# Reading a minibinder interface on a Hyphomonadaceae methyltransferase

The binder covers a surface built around an exposed strand edge of a methyltransferase from Hyphomonadaceae, together with the helices and loops on either side. It is a 93-residue minibinder that lays its first strand along that edge, flanked by its second and third helices.

Target sequence: MQGPHELWFMPDNRPQGFGDPEETFAEIARILGDGGKLIVLDHAAPEGAPASTGGDTHRIDPDIITSLAEGAGLTLADTSDLFANPEDDGTRNVFDPTIRGSTDQFLFTFVK

Starting binder: QHYKEIAKDKNARKLLKFILKILEKEGIKEFGPMIVVIYPSEDSGKEAAIILSPESMLKNAKKLEKYLRKKFGENIRILIIKSKKELEEFLKQ

Every structure here is modelled, and each effect on binding is a computed judgment of that model, not a measurement. Each round makes substitutions in the reference, meaning the best design so far, and compares the result with it. Residues belong to the binder unless marked as the target's.

## The paired strand and its flanks

Round 1. What does L15K+E47I do to the starting design?

Prediction: It makes a poorer predicted binder. In the reference, L15 on helix 2 rests against target L41, F83 and L107, while E47 on strand 2 hydrogen-bonds to target W8 and the backbone of target L7. The variant cannot be placed reliably, so its contacts are unknown. A charge in that hydrophobic patch is a plausible cost, though the two substitutions are not separated.

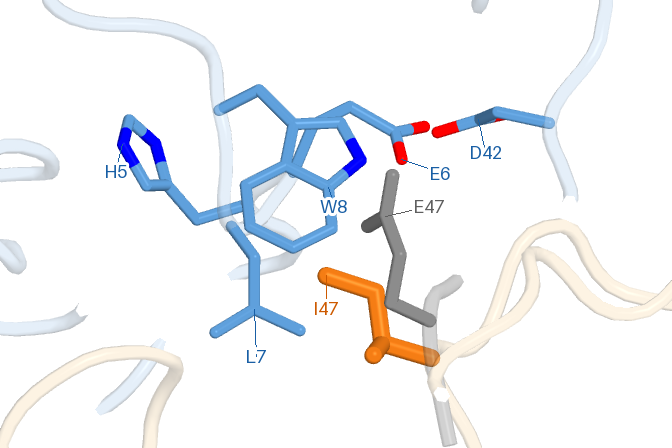
E47I on the reference pose near target E6, L7, W8 and D42, with the old side chain gray, the new one orange and target residues blue. These views use one predicted model apiece and draw its polar contacts as dashes; the text goes by what most predictions agree on, which may be fewer bonds.

Round 2. How does I38A+L68P compare?

Prediction: The pair scores far below the reference. I38 on strand 1 contacts target W8 and makes backbone hydrogen bonds with target I39 and L41; L68 only grazes target T24. No trustworthy pose emerges. Alanine removes hydrophobic bulk and proline tends to break helices, so either could be responsible.

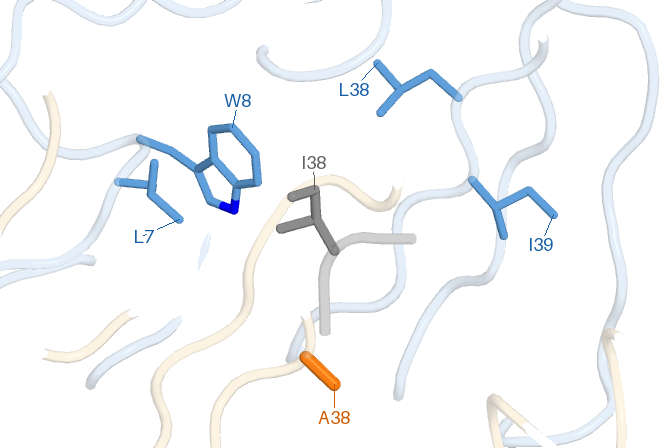
I38A, overlaid on the reference pose, near target L7, W8, L38 and I39.

Round 3. What happens with V37I+Y67W?

Prediction: This is computed to be strongly unfavorable. V37 on strand 1 lightly meets target I39, and Y67 on helix 3 lies against target T24 and E27. Both side chains grow, which might crowd the interface or the binder's core, but the variant's placement is too uncertain to tell.

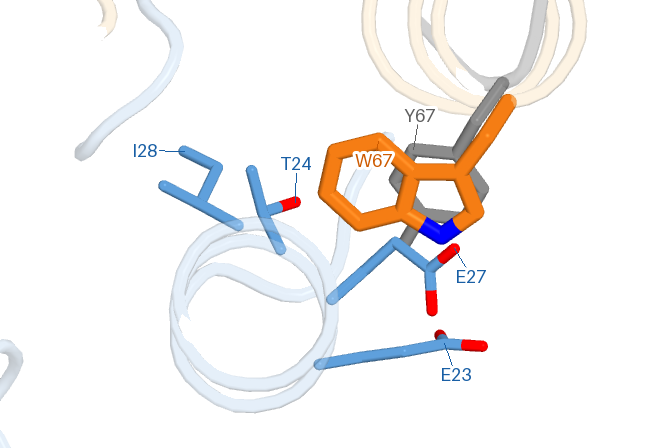
Y67W, overlaid on the reference pose, beside target E23, T24, E27 and I28.

Round 4. Where does K46A+F72L rank?

Prediction: It scores well below the reference, by a large margin. K46 on strand 2 only skims target residues G3 to E6, whereas F72 on helix 3 sits against target L7 and T24. Leucine may fill that space less well than an aromatic ring, although no dependable pose is available to check.

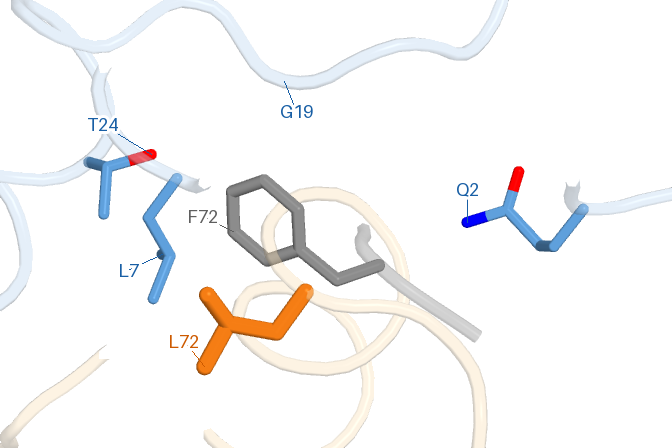
F72L, overlaid on the reference pose, among target Q2, L7, G19 and T24.

## The turn into strand 2 and the helix faces

Round 5. What does G45D do alone?

Prediction: The variant is a poorer predicted binder. G45 on strand 2 has only marginal contact with target E6 and F95, and with aspartate the model finds no convincing arrangement. The substitution is unfavorable in this particular background, for reasons the contacts do not reveal.

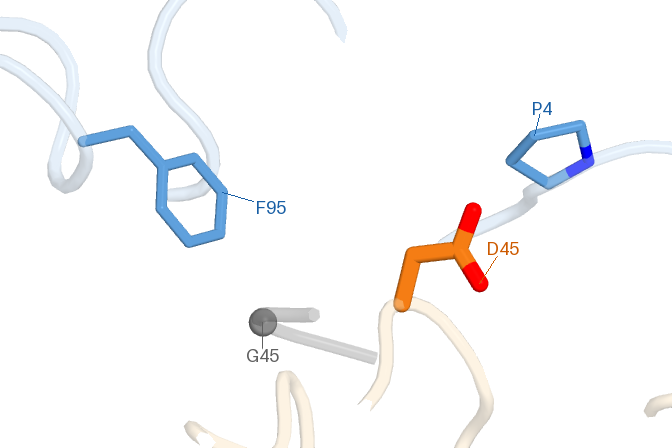
G45D, overlaid on the reference pose, near target P4 and F95.

Round 6. How does D43E+L64I+F72L fare?

Prediction: The combination is computed to be unfavorable. In the reference, the backbone of loop residue D43 hydrogen-bonds to target R100, L64 on helix 3 meets target I28 and I31, and F72 meets target L7 and T24. The variant's pose is unresolved. F72L has now appeared in two losses, but never alone.

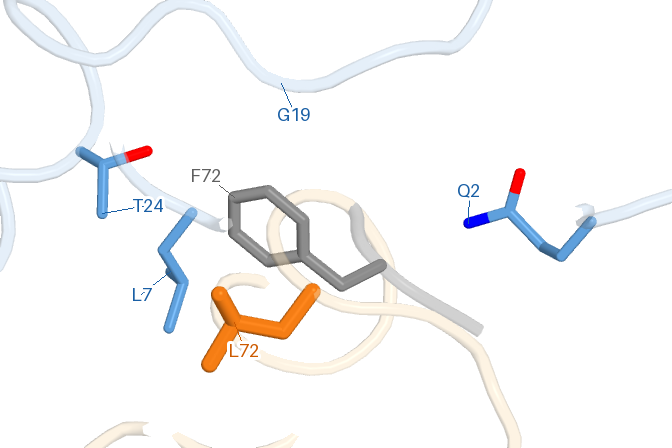
F72L, overlaid on the reference pose, with target Q2, L7, G19 and T24.

Round 7. What follows from F18L+P40I+Y67T?

Prediction: This variant scores below the reference. F18 on helix 2 covers target L82 and L107, P40 on strand 1 fits against target L41, D42 and H43, and Y67 lies along target T24 and E27. Removing three rings may spoil the shape match, but without a credible pose that remains an inference.

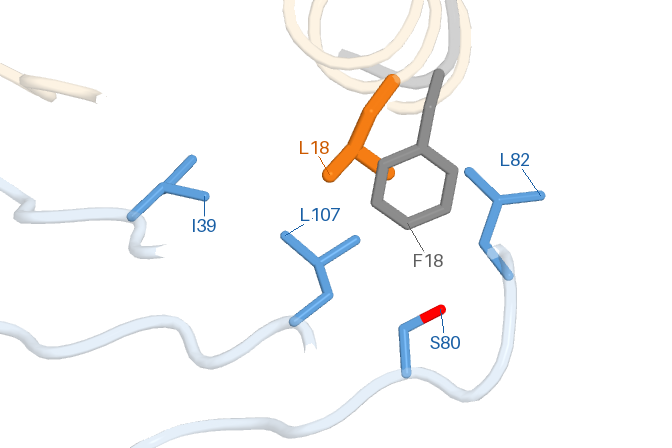
F18L, overlaid on the reference pose, near target I39, S80, L82 and L107.

Round 8. What is the effect of D43L+Y67Q+L68V?

Prediction: The result is a much poorer predicted binder, again with no reliable placement. The substitutions alter the loop that reaches target R100 and two helix 3 residues facing target T24. Glutamine lacks tyrosine's flat surface, and valine suits a helix less well than leucine; either might contribute.

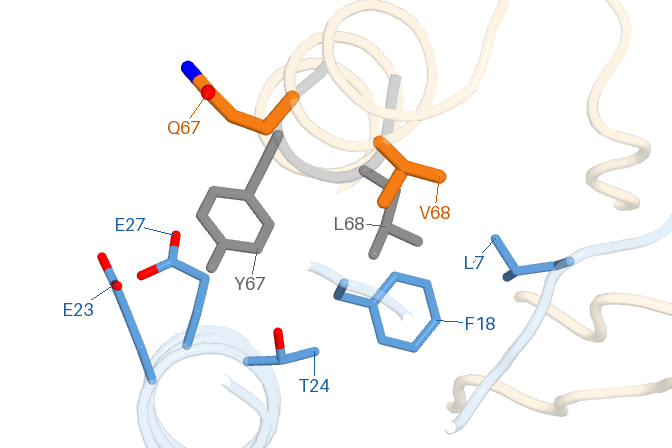
Y67Q and L68V near target L7, F18, E23, T24 and E27.

Round 9. How does N11H+E47Q compare?

Prediction: It is computed to be unfavorable. N11 on helix 2 brushes target L41, F83 and Q105. E47 sits close to the like charges of target E6 and D42, so a neutral glutamine might ease repulsion while still offering hydrogen bonds. The pair shows no such benefit, and its uncertain pose leaves the cause open.

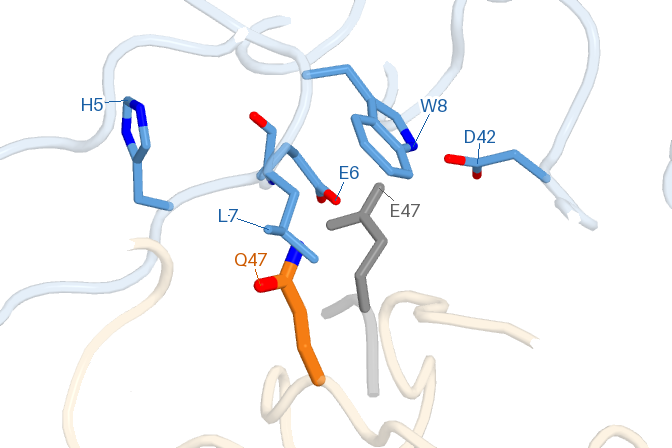
E47Q, overlaid on the reference pose, near target E6, L7, W8 and D42.

Round 10. What does M34I+E47L do?

Prediction: The pair scores far below the reference and cannot be positioned with confidence. M34, in the loop before strand 1, contacts target I31 and L32 and pairs its backbone with target K37. Branched isoleucine may fit there less well than flexible methionine. Leucine also removes the polar side chain of E47 beside target W8, so the blame is unassigned.

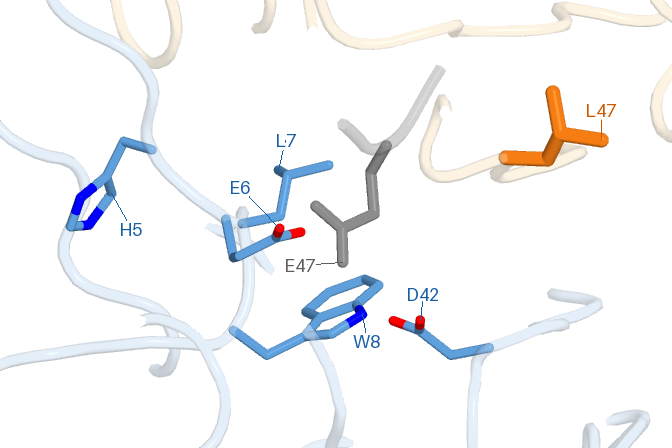
E47L, overlaid on the reference pose, near target H5, L7, W8 and D42.

## Strand 1 and helix 2

Round 11. What does V36I do alone?

Prediction: It gives a better predicted binder and becomes the reference. Like valine, I36 contacts target L32 and L38 and keeps the backbone hydrogen bonds with target K37 and I39. Isoleucine suits a strand, and its extra carbon probably fills this hydrophobic space more fully. The gain comes despite the loss of the hydrogen bond from E47 to target W8.

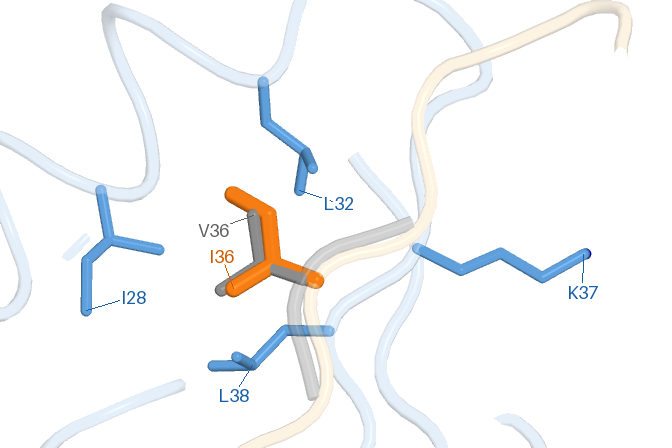
V36I among target I28, L32, K37 and L38.

Round 12. How does F18V+P40W+Y67N fare?

Prediction: This is computed to be strongly unfavorable, and the model settles on no clear pose. Valine offers less surface to target L82 and L107, and asparagine less to target T24 and E27. Tryptophan may be too bulky where proline meets target L41, D42 and H43. The same three positions also lose together in round 7, and their individual shares remain unknown.

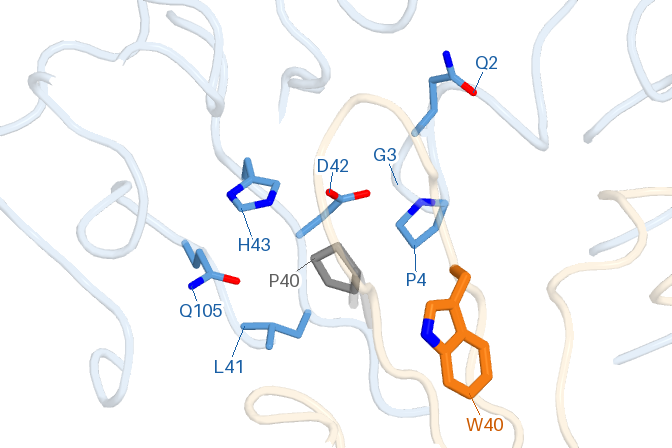
P40W, overlaid on the reference pose, near target P4, L41, D42, H43 and Q105.

Round 13. What happens with K14A+I19M+G45R?

Prediction: The variant scores below the reference. K14 on helix 2 lies across target L82 and F83 and hydrogen-bonds to the backbone of the former, while I19 contacts target I39. The variant adopts a different pose, with A14 against target I31 and neither M19 nor R45 in lasting contact. Losing the lysine's hold may help displace the binder, though the other substitutions could too.

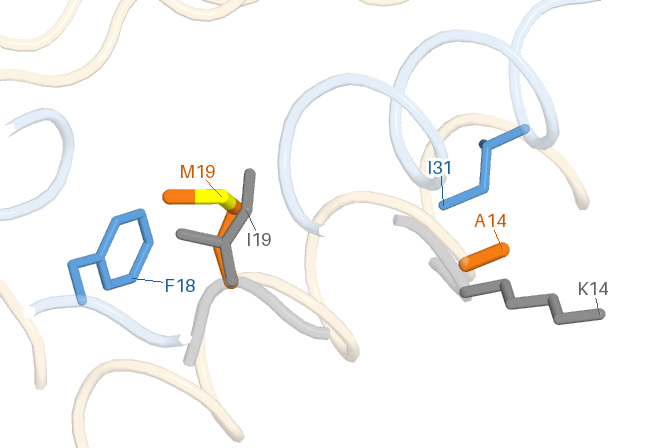
K14A and I19M near target F18 and I31, with the reference binder laid onto the variant's pose.

## Strand 2 and the helix contacts

Round 14. What is the effect of S44D+E47L+N60S?

Prediction: This is a much better predicted binder, and all three substitutions are carried forward. E47, which by now rests against target P4 and L7, becomes a leucine against target P4. D44 lightly touches target M1 and F95, where serine grazes only the latter, and position 60 stays at the fringe of target I31.

These small contact changes do not explain so large a gain. A nonpolar residue at 47 may suit its surroundings, but E47L also belongs to the heavy loss in round 10, and isoleucine and glutamine appear in losing pairs too. Any benefit could depend on the accompanying residues.

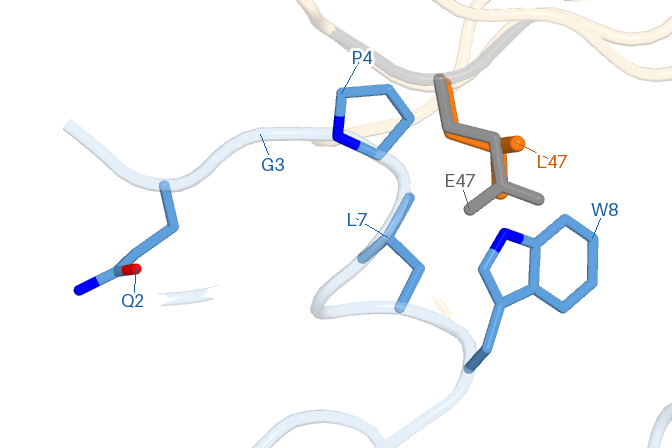
E47L near target Q2, G3, P4, L7 and W8.

Round 15. Where does G45D+K63I rank?

Prediction: The pair scores above the reference and replaces it. G45 only skims target G3 and F95, whereas D45 hydrogen-bonds to target H5, H43 and H58 and rests against target F95. On helix 3, I63 makes a firmer contact with target I31 than lysine does. N11 loses its contact with target F83.

A carboxylate among histidines and a hydrophobic side chain beside isoleucine both make chemical sense, and neither can take sole credit. Since G45D alone is unfavorable in round 5, its histidine contacts may rely on the substitutions made since, or on K63I.

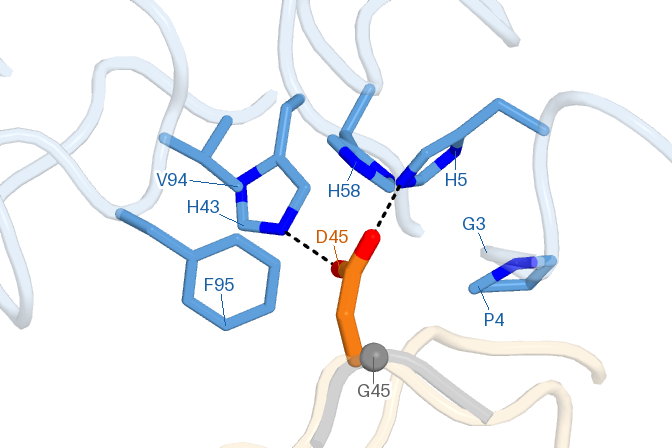
G45D among target H5, H43, H58 and F95.

Round 16. What does K71S do alone?

Prediction: It is computed to be strongly unfavorable. K71 on helix 3 lies against target G19 and hydrogen-bonds to target T24 and the backbone of target D20. S71 makes only a backbone hydrogen bond with target G19, and elsewhere D45 loses its bond to target H58. Serine is probably too short to replace lysine's reach into this polar site.

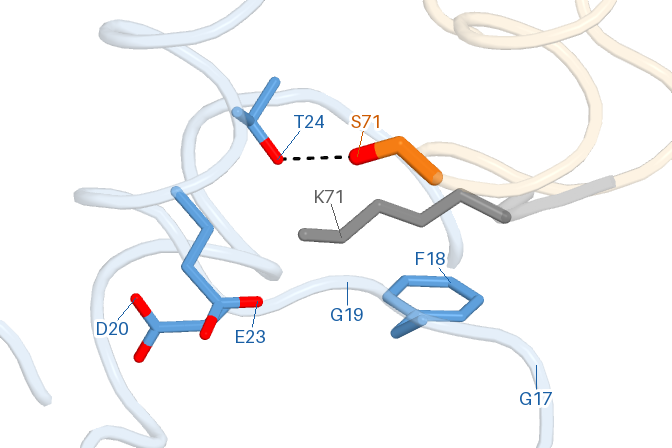
K71S near target G19, D20, E23 and T24.

Round 17. How does K14E+I19T+N75S compare?

Prediction: The variant is a much poorer predicted binder. It docks differently, with E14 leaving target L82 and F83 to form a salt bridge with target R30, touching target I31 and lying near the like charge of target E27. T19 gives up target I39, and S75 loses the loop asparagine's contacts with target Q2 and F18. One new salt bridge apparently cannot make up for the original interface.

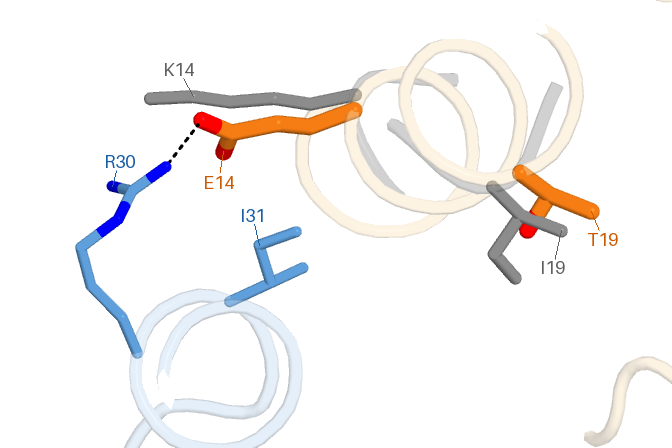
K14E and I19T near target R30 and I31, with the reference binder laid onto the variant's pose.

Round 18. What follows from K14L+D44T+F72P?

Prediction: It scores far below the reference. The pose shifts, and none of the three new residues holds a stable target contact. Position 14 loses target L82 and F83, and position 72 loses target L7, F18 and T24. The contacts from M34 to target L32, D43 to target R100 and D45 to target H5 also go. Proline may distort helix 3, and leucine cannot supply lysine's side-chain hydrogen bond.

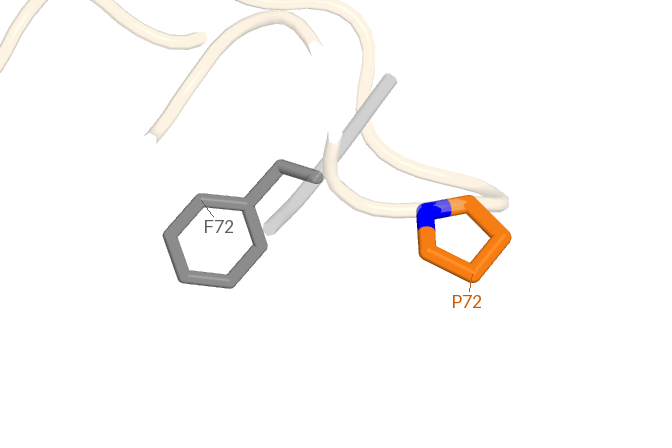
F72P, with the reference binder laid onto the variant's pose and no target residue close enough to draw.

## The whole interface

The best design comes from round 15 and carries V36I+S44D+G45D+E47L+N60S+K63I. It is a much better predicted binder than the starting design, and its interface is modelled with confidence.

Final binder: QHYKEIAKDKNARKLLKFILKILEKEGIKEFGPMIIVIYPSEDDDKLAAIILSPESMLKSAKILEKYLRKKFGENIRILIIKSKKELEEFLKQ

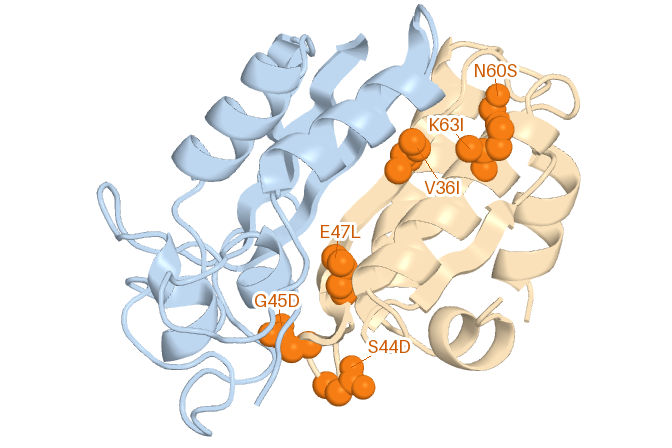
The final complex, with the target pale blue, the binder pale orange and side chains that differ from the start shown as orange spheres.

The predictions favor a strand whose backbone, at positions 34, 36 and 38, pairs with target K37, I39 and L41, with hydrophobic side chains alongside. Isoleucine at 36, against target L32 and L38, is the one gain isolated by a single substitution. The favored design also keeps I38 against target W8 and the compact P40 beside target H43.

On helix 2, they favor hydrophobic L15, F18 and I19 over target I39, L41, L82, F83 and L107. K14 adds both length and a hydrogen bond, and every variant replacing it binds in an altered pose, though always with other substitutions present. On helix 3, they favor aliphatic I63 and L64 at target I31, aromatic Y67 and F72 around target T24, and especially the long, polar-tipped K71.

Near the target's histidines and N-terminus, D45 and L47 are favored in combination with D44, S60 and I63, and should not be assumed to help alone. The clearest thing to avoid is shortening K71 to serine. Variants that put proline in helix 3, add charge at 15 or replace the interface aromatics are also disfavored, although that evidence comes from combined substitutions.